Sequence replacements in a minibinder against a Chloropicon DUF952 domain-containing protein

The target was a DUF952 domain-containing protein from Chloropicon.

Target sequence: MYYHLVPQTEWRLCQEEGKPYYPKTYEADGFTHLSDNTDVLLSIGNHFYKTIPGRFLVLEVDPARLTSEVKLEPAAPVGEIKPHDTIDEKLFPHCYGPIDLASVVKELKVDRSDDDGAFLGLEKA

Starting binder sequence: GMEALLRAIDELFEDAVATVRRMKSVRSRKQFVRMAYNLTRFNLRGLLEENGGNPELRRKAEEVVRRWEEVKREIMSEQ

The two are predicted to dock like this:
Amino acid sequence: MYYHLVPQTEWRLCQEEGKPYYPKTYEADGFTHLSDNTDVLLSIGNHFYKTIPGRFLVLEVDPARLTSEVKLEPAAPVGEIKPHDTIDEKLFPHCYGPIDLASVVKELKVDRSDDDGAFLGLEKA
Amino acid sequence: GMEALLRAIDELFEDAVATVRRMKSVRSRKQFVRMAYNLTRFNLRGLLEENGGNPELRRKAEEVVRRWEEVKREIMSEQ
Repeated sequence: MYYHLVPQTEWRLCQEEGKPYYPKTYEADGFTHLSDNTDVLLSIGNHFYKTIPGRFLVLEVDPARLTSEVKLEPAAPVGEIKPHDTIDEKLFPHCYGPIDLASVVKELKVDRSDDDGAFLGLEKA
Repeated sequence: GMEALLRAIDELFEDAVATVRRMKSVRSRKQFVRMAYNLTRFNLRGLLEENGGNPELRRKAEEVVRRWEEVKREIMSEQ
């Protein structure tokens, strides 16, 4: 399974309109970022989204239900330097299209601090 | 003002670098730095558009992107 961090209001709007979800970065990146690591998504939330009010979700995405190609691409090498982790040939999943509504098998609620909005963990929706 | 904005950009960059260096897993650090780099570029592009392509802001954004590329290179080369 893959995961994607999203504001709940944006996801609900897509569901209400029957439209697939394009993250705001899609136009700049040319693909949708997916992750197999929810702890990394919590860290991203804490760094970039902690001050943004409202509920966030982590979507659990079944890649077999996506209509767009998912490429497992290497961590981007910088010049001639490449990752040396041969046991972890794990690549990062890029979806070259939106997240289809039908691809989301679960919504995980992000537990946030009432004090400062910190992303504390995930609760099952 | 512009000076405060430029300082905030530096502080956000330094905070992100500190965050990635505290992560214990090589895999987590690589995934974080890549996502953070993309989001930083996205946010800097938005700031430039909001500020009419201000030359001082553009120079700062280019510097921060270059510094991020150095950090990303370091993290991606880890084993």

All structures and binding effects described here were predicted by computation rather than measured.

With R34S, M35N and N43F, the binder was expected to bind less tightly than the starting design, which remained the parent sequence, the best design so far. Binder R34 had rested on target F92 and hydrogen-bonded to target H94, while binder M35 had covered target L41 and I44. The candidate could not be placed reliably, but shorter polar side chains plausibly suited this largely nonpolar surface poorly.

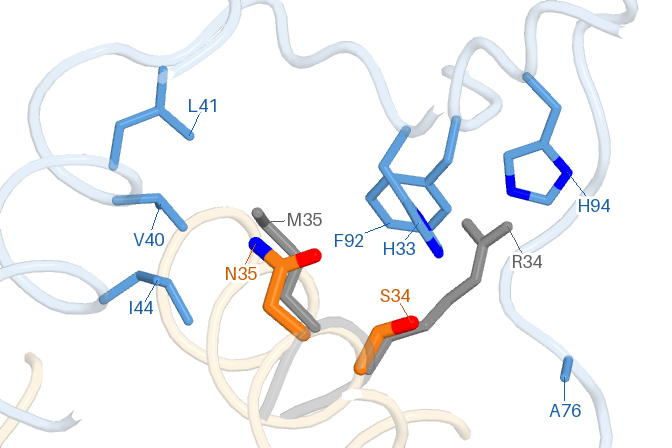
M35N and R34S overlaid on the earlier pose near target L41, I44, F92 and H94, with old side chains gray, new ones orange and target residues blue. Dashes in these pictures mark polar contacts in a single prediction; the text follows the consensus of the predictions, so the two can differ.

For Q31L with A36F, predicted binding moved downward, and the pair was dropped. Binder Q31 had lain against target V40 and F92, and binder A36 against target F48. No dependable pose emerged, so crowding by the added ring was only one possible explanation.

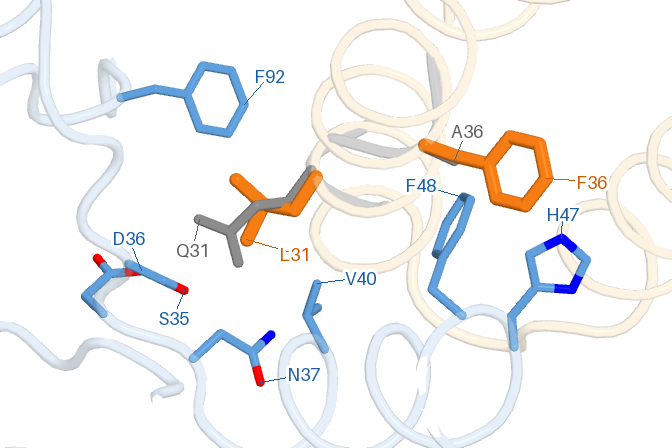
Q31L and A36F overlaid on the earlier pose near target V40, F48 and F92.

The E11R and R27K candidate was predicted to bind about as well as the parent sequence and was not adopted. Binder position 11 made no lasting contact in either form. In a shifted pose, binder K27 lost the arginine's salt bridge to target D36 but also escaped the like charge of target K90, effects that may have cancelled.

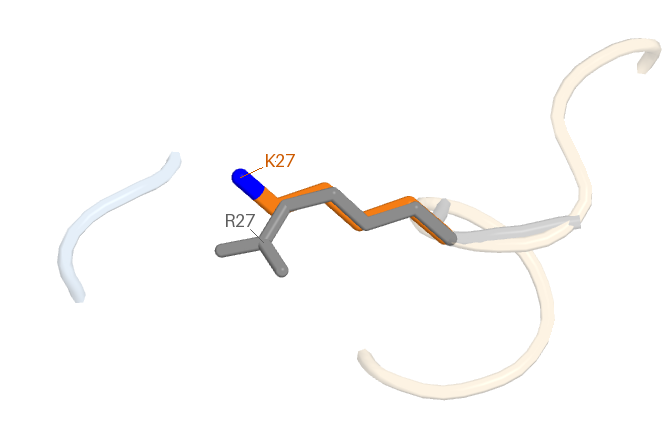
R27K with the old binder overlaid on the new pose and no target residue near enough to draw.

When K72Y and Q79M were introduced, predicted affinity rose, and this candidate became the parent sequence. Whereas binder K72 had no stable partner, Y72 in the third helix lay against target A75 and V78 and hydrogen-bonded to the backbone of target A76. Binder Y37 and E69 also gained contact with target V78. Binder position 79 stayed unengaged, making the tyrosine's ring and hydroxyl the likelier contributors, although neither replacement was tried alone.

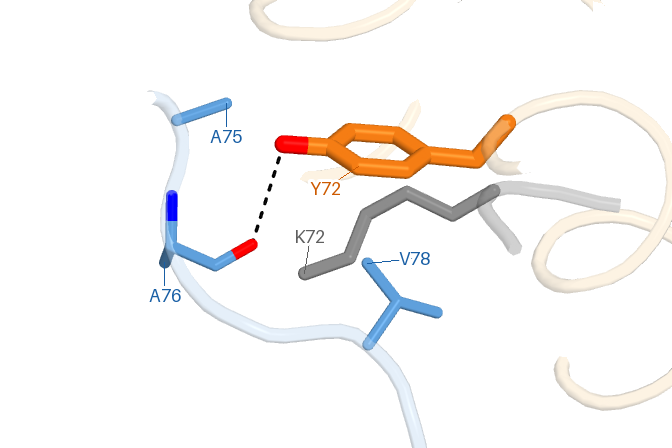
K72Y beside target A75, A76 and V78.

L12V with S28D was expected to weaken the complex and was not kept. Binder L12, in the first helix, had leaned on target H47 and hydrogen-bonded to it through its backbone, whereas the shorter valine hardly reached it. Binder D28 preserved the serine's hydrogen bond to target N37 and added contact with target V40. Binder Q31 also exchanged hydrogen-bond partners, leaving the cause uncertain.

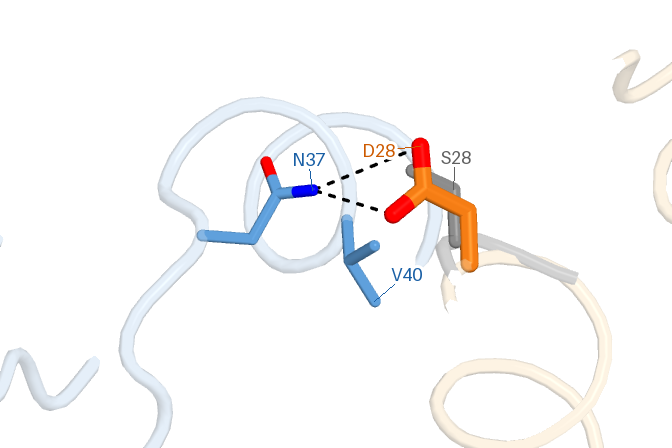
S28D beside target N37 and V40.

Against the parent sequence, A16V with M76L was computed to be worse and was discarded. Binder position 16 still met target H47, but binder L76 lost the methionine's contacts with target A75 and F92. The pose shifted, and binder Y72 lost its hydrogen bond. Leucine's shorter reach or valine's added bulk could have displaced the third helix.

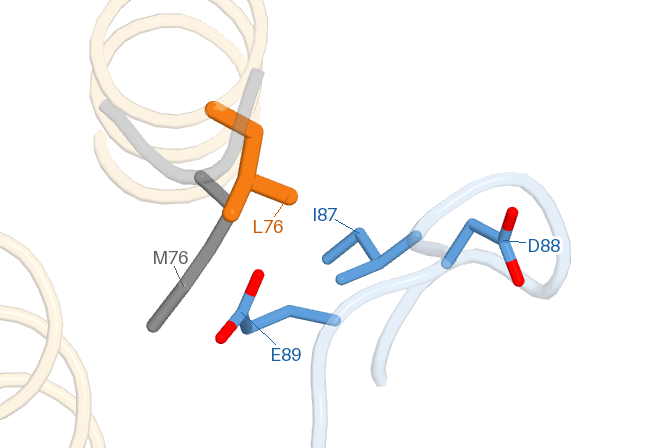
M76L near target I87, D88 and E89, with the old binder overlaid on the new pose.

With Q31L and F32R, the binder was expected to bind far less tightly, and the parent sequence stood. Binder Q31 had hydrogen-bonded to target D36 and N37, which a leucine side chain cannot do. Binder F32 had covered target S43 and I44, where burying a charge would probably be costly. No reliable pose was available to check either explanation.

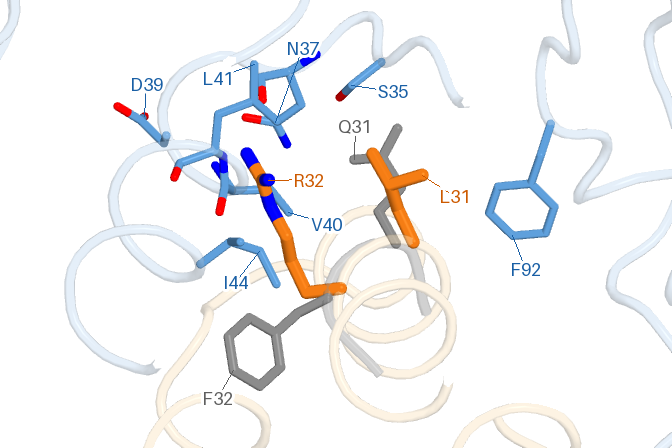
F32R and Q31L overlaid on the earlier pose near target N37, V40, I44 and F92.

For F32M with N38D, predicted binding moved sharply downward, and neither was retained. Binder N38 had only grazed target D29 and H33, while binder F32 had sat against target S43 and I44. The candidate's placement was uncertain, but losing the ring and bringing an acid near target D29 were both plausible costs.

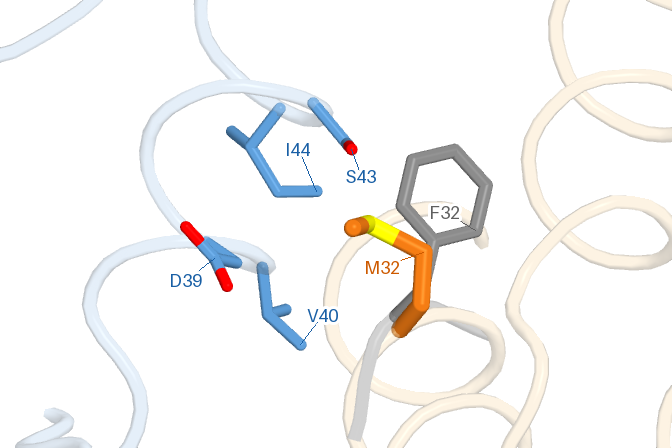
F32M overlaid on the earlier pose near target V40, S43 and I44.

The L12Q and E69W candidate was predicted to bind less avidly than the parent sequence and was set aside. Binder Q12 hydrogen-bonded to the backbone of target H47 but lacked the leucine's close packing there. Binder W69 met target V78 as the glutamate had, so the larger side chain apparently offered little compensation.

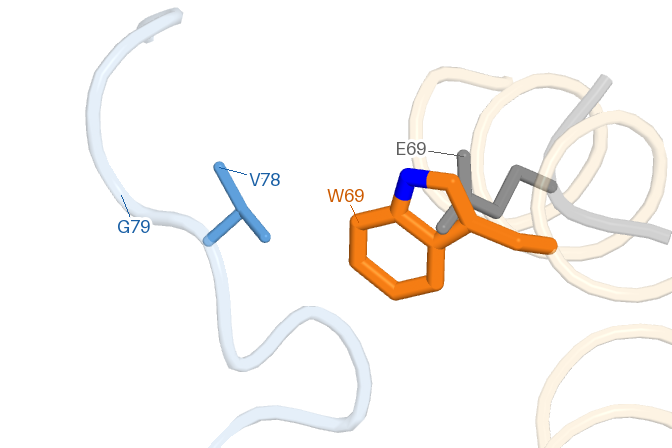
E69W beside target V78 and G79.

When R34E and F42W were introduced into the second helix, predicted affinity rose greatly, giving a new parent sequence. Binder E34 kept the hydrogen bond to target H94, exchanged contact with target F92 for target H33 and A75, and added a hydrogen bond to the backbone of target A76. Binder W42 lay against target K24, where phenylalanine had also reached target T25. A shorter hydrogen-bond acceptor seemed to suit the site beside the histidines, although the two contributions were not separated.

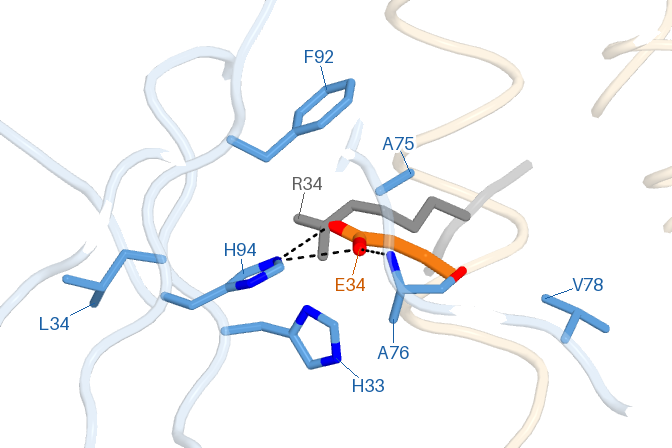
R34E among target H33, A75, A76, F92 and H94.

L12V with M79Q was expected to weaken the complex substantially and was rejected. Binder V12 replaced the leucine's packing against target H47 with a hydrogen bond from its own backbone. At the binder's terminus, M79 had lacked a stable partner, and Q79 only brushed target E89 and K90. Binder E34 lost its bond to target A76, but these changes did not readily explain so large a decline.

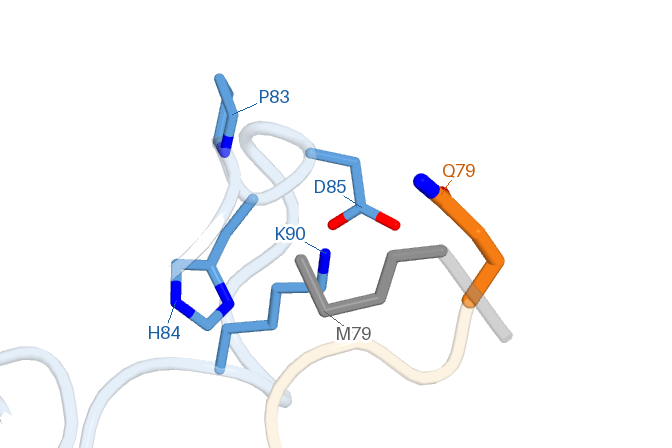
M79Q near target P83, H84, D85 and K90.

Relative to the parent sequence, R27K with N38D was computed to be worse, and the candidate was not adopted. Binder K27 retained the salt bridge to target D36 and met target K90, but lost the arginine's contact with target F92 and its hydrogen bond to the backbone of target L91. Binder D38 bonded to target H33, yet placed a negative charge beside target D29, formerly the asparagine's hydrogen-bond partner. Either change could have been costly.

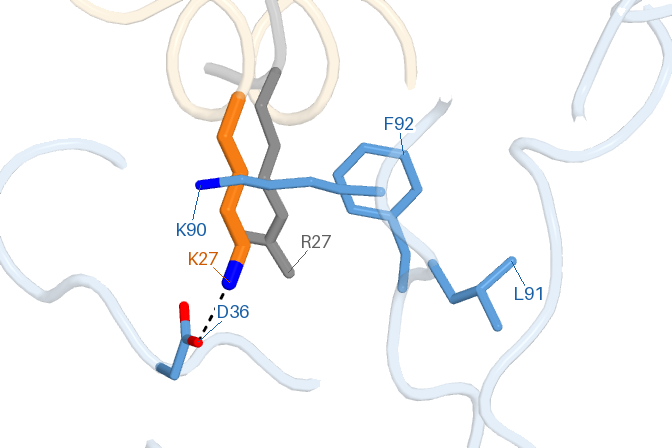
R27K beside target D36, K90, L91 and F92.

With Q31V and R73M, the binder was expected to bind far less tightly, and both were dropped. Binder V31 still touched target V40 and F92 but could not reproduce the glutamine's hydrogen bond to target S35. Binder M73 extended the arginine's contact with target I81 to target K82 and P83. The lost polar interaction was a reasonable suspect, since both candidates containing Q31L had also fared worse.

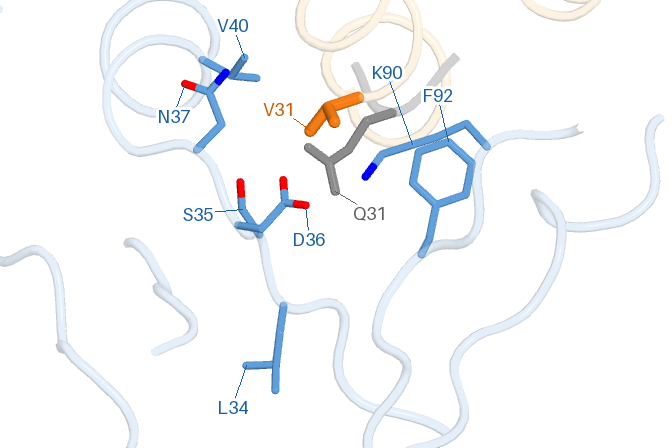
Q31V among target S35, N37, V40 and F92.

For R27K, S28D and N38D together, predicted binding moved upward, and all three entered the parent sequence. Binder K27 paired with target D36 and lay against target K90 and F92, while binder D38 again bonded to target H33 near target D29. Binder D28 kept the hydrogen bond to target N37 and added contact with target V40. Only S28D distinguished this candidate from the earlier R27K and N38D pair, so it accounted for the recovery, perhaps by seating this end of the helix better. It had not produced a net gain alongside L12V in an earlier background.

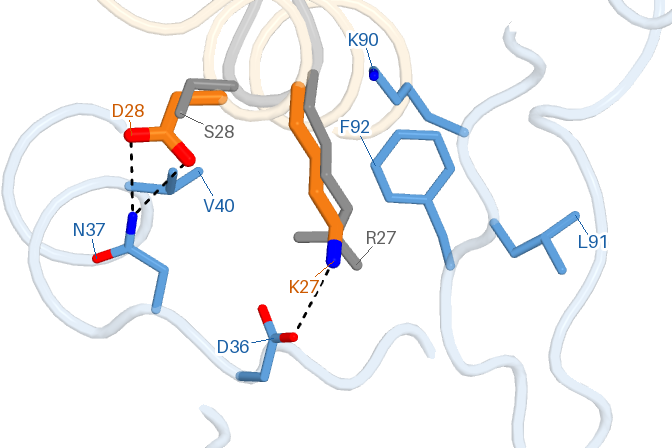
R27K and S28D beside target D36, N37, V40, K90 and F92.

The D15E and K24R candidate was predicted to bind much as the parent sequence did and was not carried forward. Binder D15 had hydrogen-bonded to target H47, which the longer glutamate scarcely touched, and binder loop position 24 remained unengaged. That hydrogen bond therefore appeared dispensable.

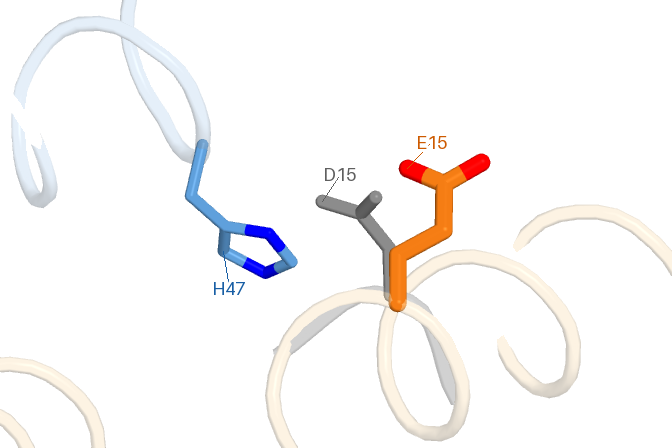
D15E beside target H47.

When Y37L and E69D were introduced, predicted affinity fell steeply, and the parent sequence was retained. Both binder positions still contacted target V78, although the smaller side chains may have covered it less well. Elsewhere, binder Q31 lost a hydrogen bond to the backbone of target L34, while binder K30 gained a salt bridge to target E89. The contacts did not clearly account for the size of the loss.

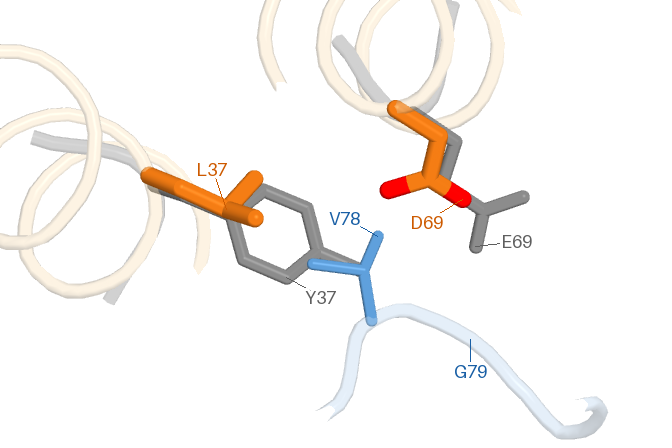
E69D and Y37L beside target V78 and G79.

L12N with F32E was expected to weaken the complex severely and was discarded. Binder L12 and F32 had both rested on target H47, with the phenylalanine also covering target S43 and I44. No trustworthy pose was obtained, but an amide and an acid were probably poor substitutes for these hydrophobic groups.

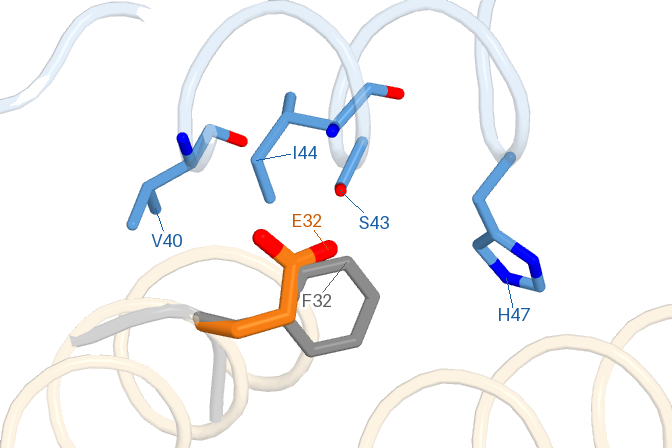
F32E overlaid on the earlier pose near target V40, S43, I44 and H47.

Compared with the parent sequence, M2I, L12V and M79Q together were computed to be roughly equivalent and were not kept. Binder I2 and Q79 made no persistent contact, and binder V12 only skimmed target H47. L12V and M79Q had been very unfavorable earlier, so their effect apparently depended on the surrounding sequence in a way the contacts did not explain.

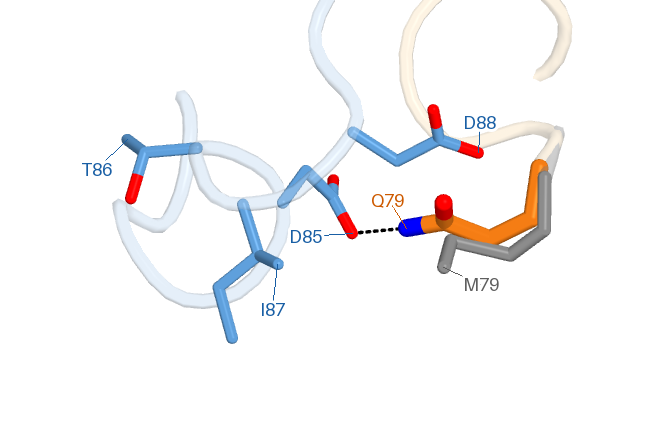
M79Q near target D85, T86, I87 and D88.

With M35T and N43V, the binder was expected to bind far less tightly, and the pair was rejected. Binder M35 had spanned target H33, L41 and I44, whereas binder N43 had made only glancing contact with target K24 and F48. The candidate could not be positioned with confidence, but threonine, like asparagine earlier, was probably too short and polar to fill the methionine's place.

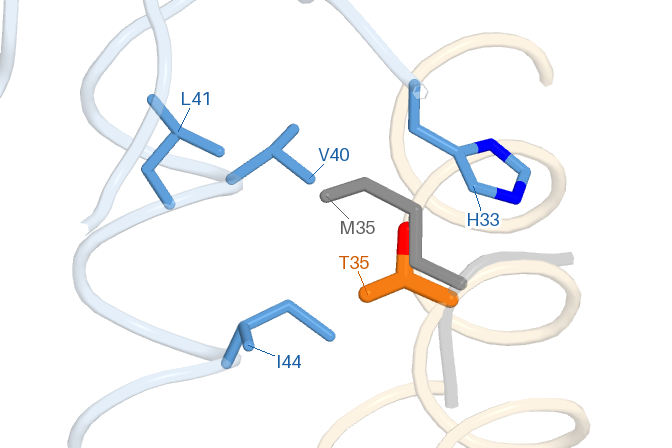
M35T overlaid on the earlier pose near target H33, V40, L41 and I44.

The best design overall carried R27K, S28D, R34E, N38D, F42W, K72Y and Q79M. It had a confidently modelled interface and was predicted to bind far better than the starting design.

Final binder sequence: GMEALLRAIDELFEDAVATVRRMKSVKDRKQFVEMAYDLTRWNLRGLLEENGGNPELRRKAEEVVRRWEEVYREIMSEM

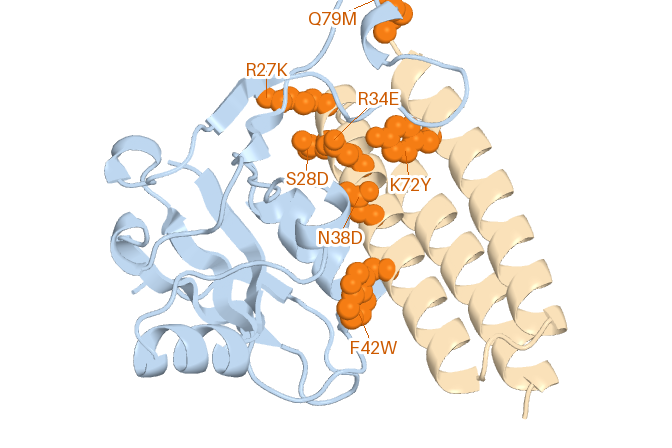
The final complex, with the target pale blue, the binder pale orange and side chains differing from the start as orange spheres.

Taken together, the predictions favored an interface carried by the binder's second helix, although most positions were changed only in combination. At its center, they favored an aromatic residue at binder position 32 and a long hydrophobic one at 35 over target I44, with glutamine at binder position 31 bonding to target L34 and S35. Around these, they favored glutamate at binder position 34 facing target H94 and A76, together with tryptophan at binder position 42, and aspartate at binder position 28 facing target N37, next to a basic residue paired with target D36.

On the flanks, the favored designs placed binder Y37, E69 and Y72 against target V78, binder M76 against target A75, and binder L12 against target H47. The predictions disfavored candidates that put a charge at binder position 32, a short polar residue at 35, an aliphatic residue at 31 or a polar one at 12, or that shortened binder positions 37 and 69 together.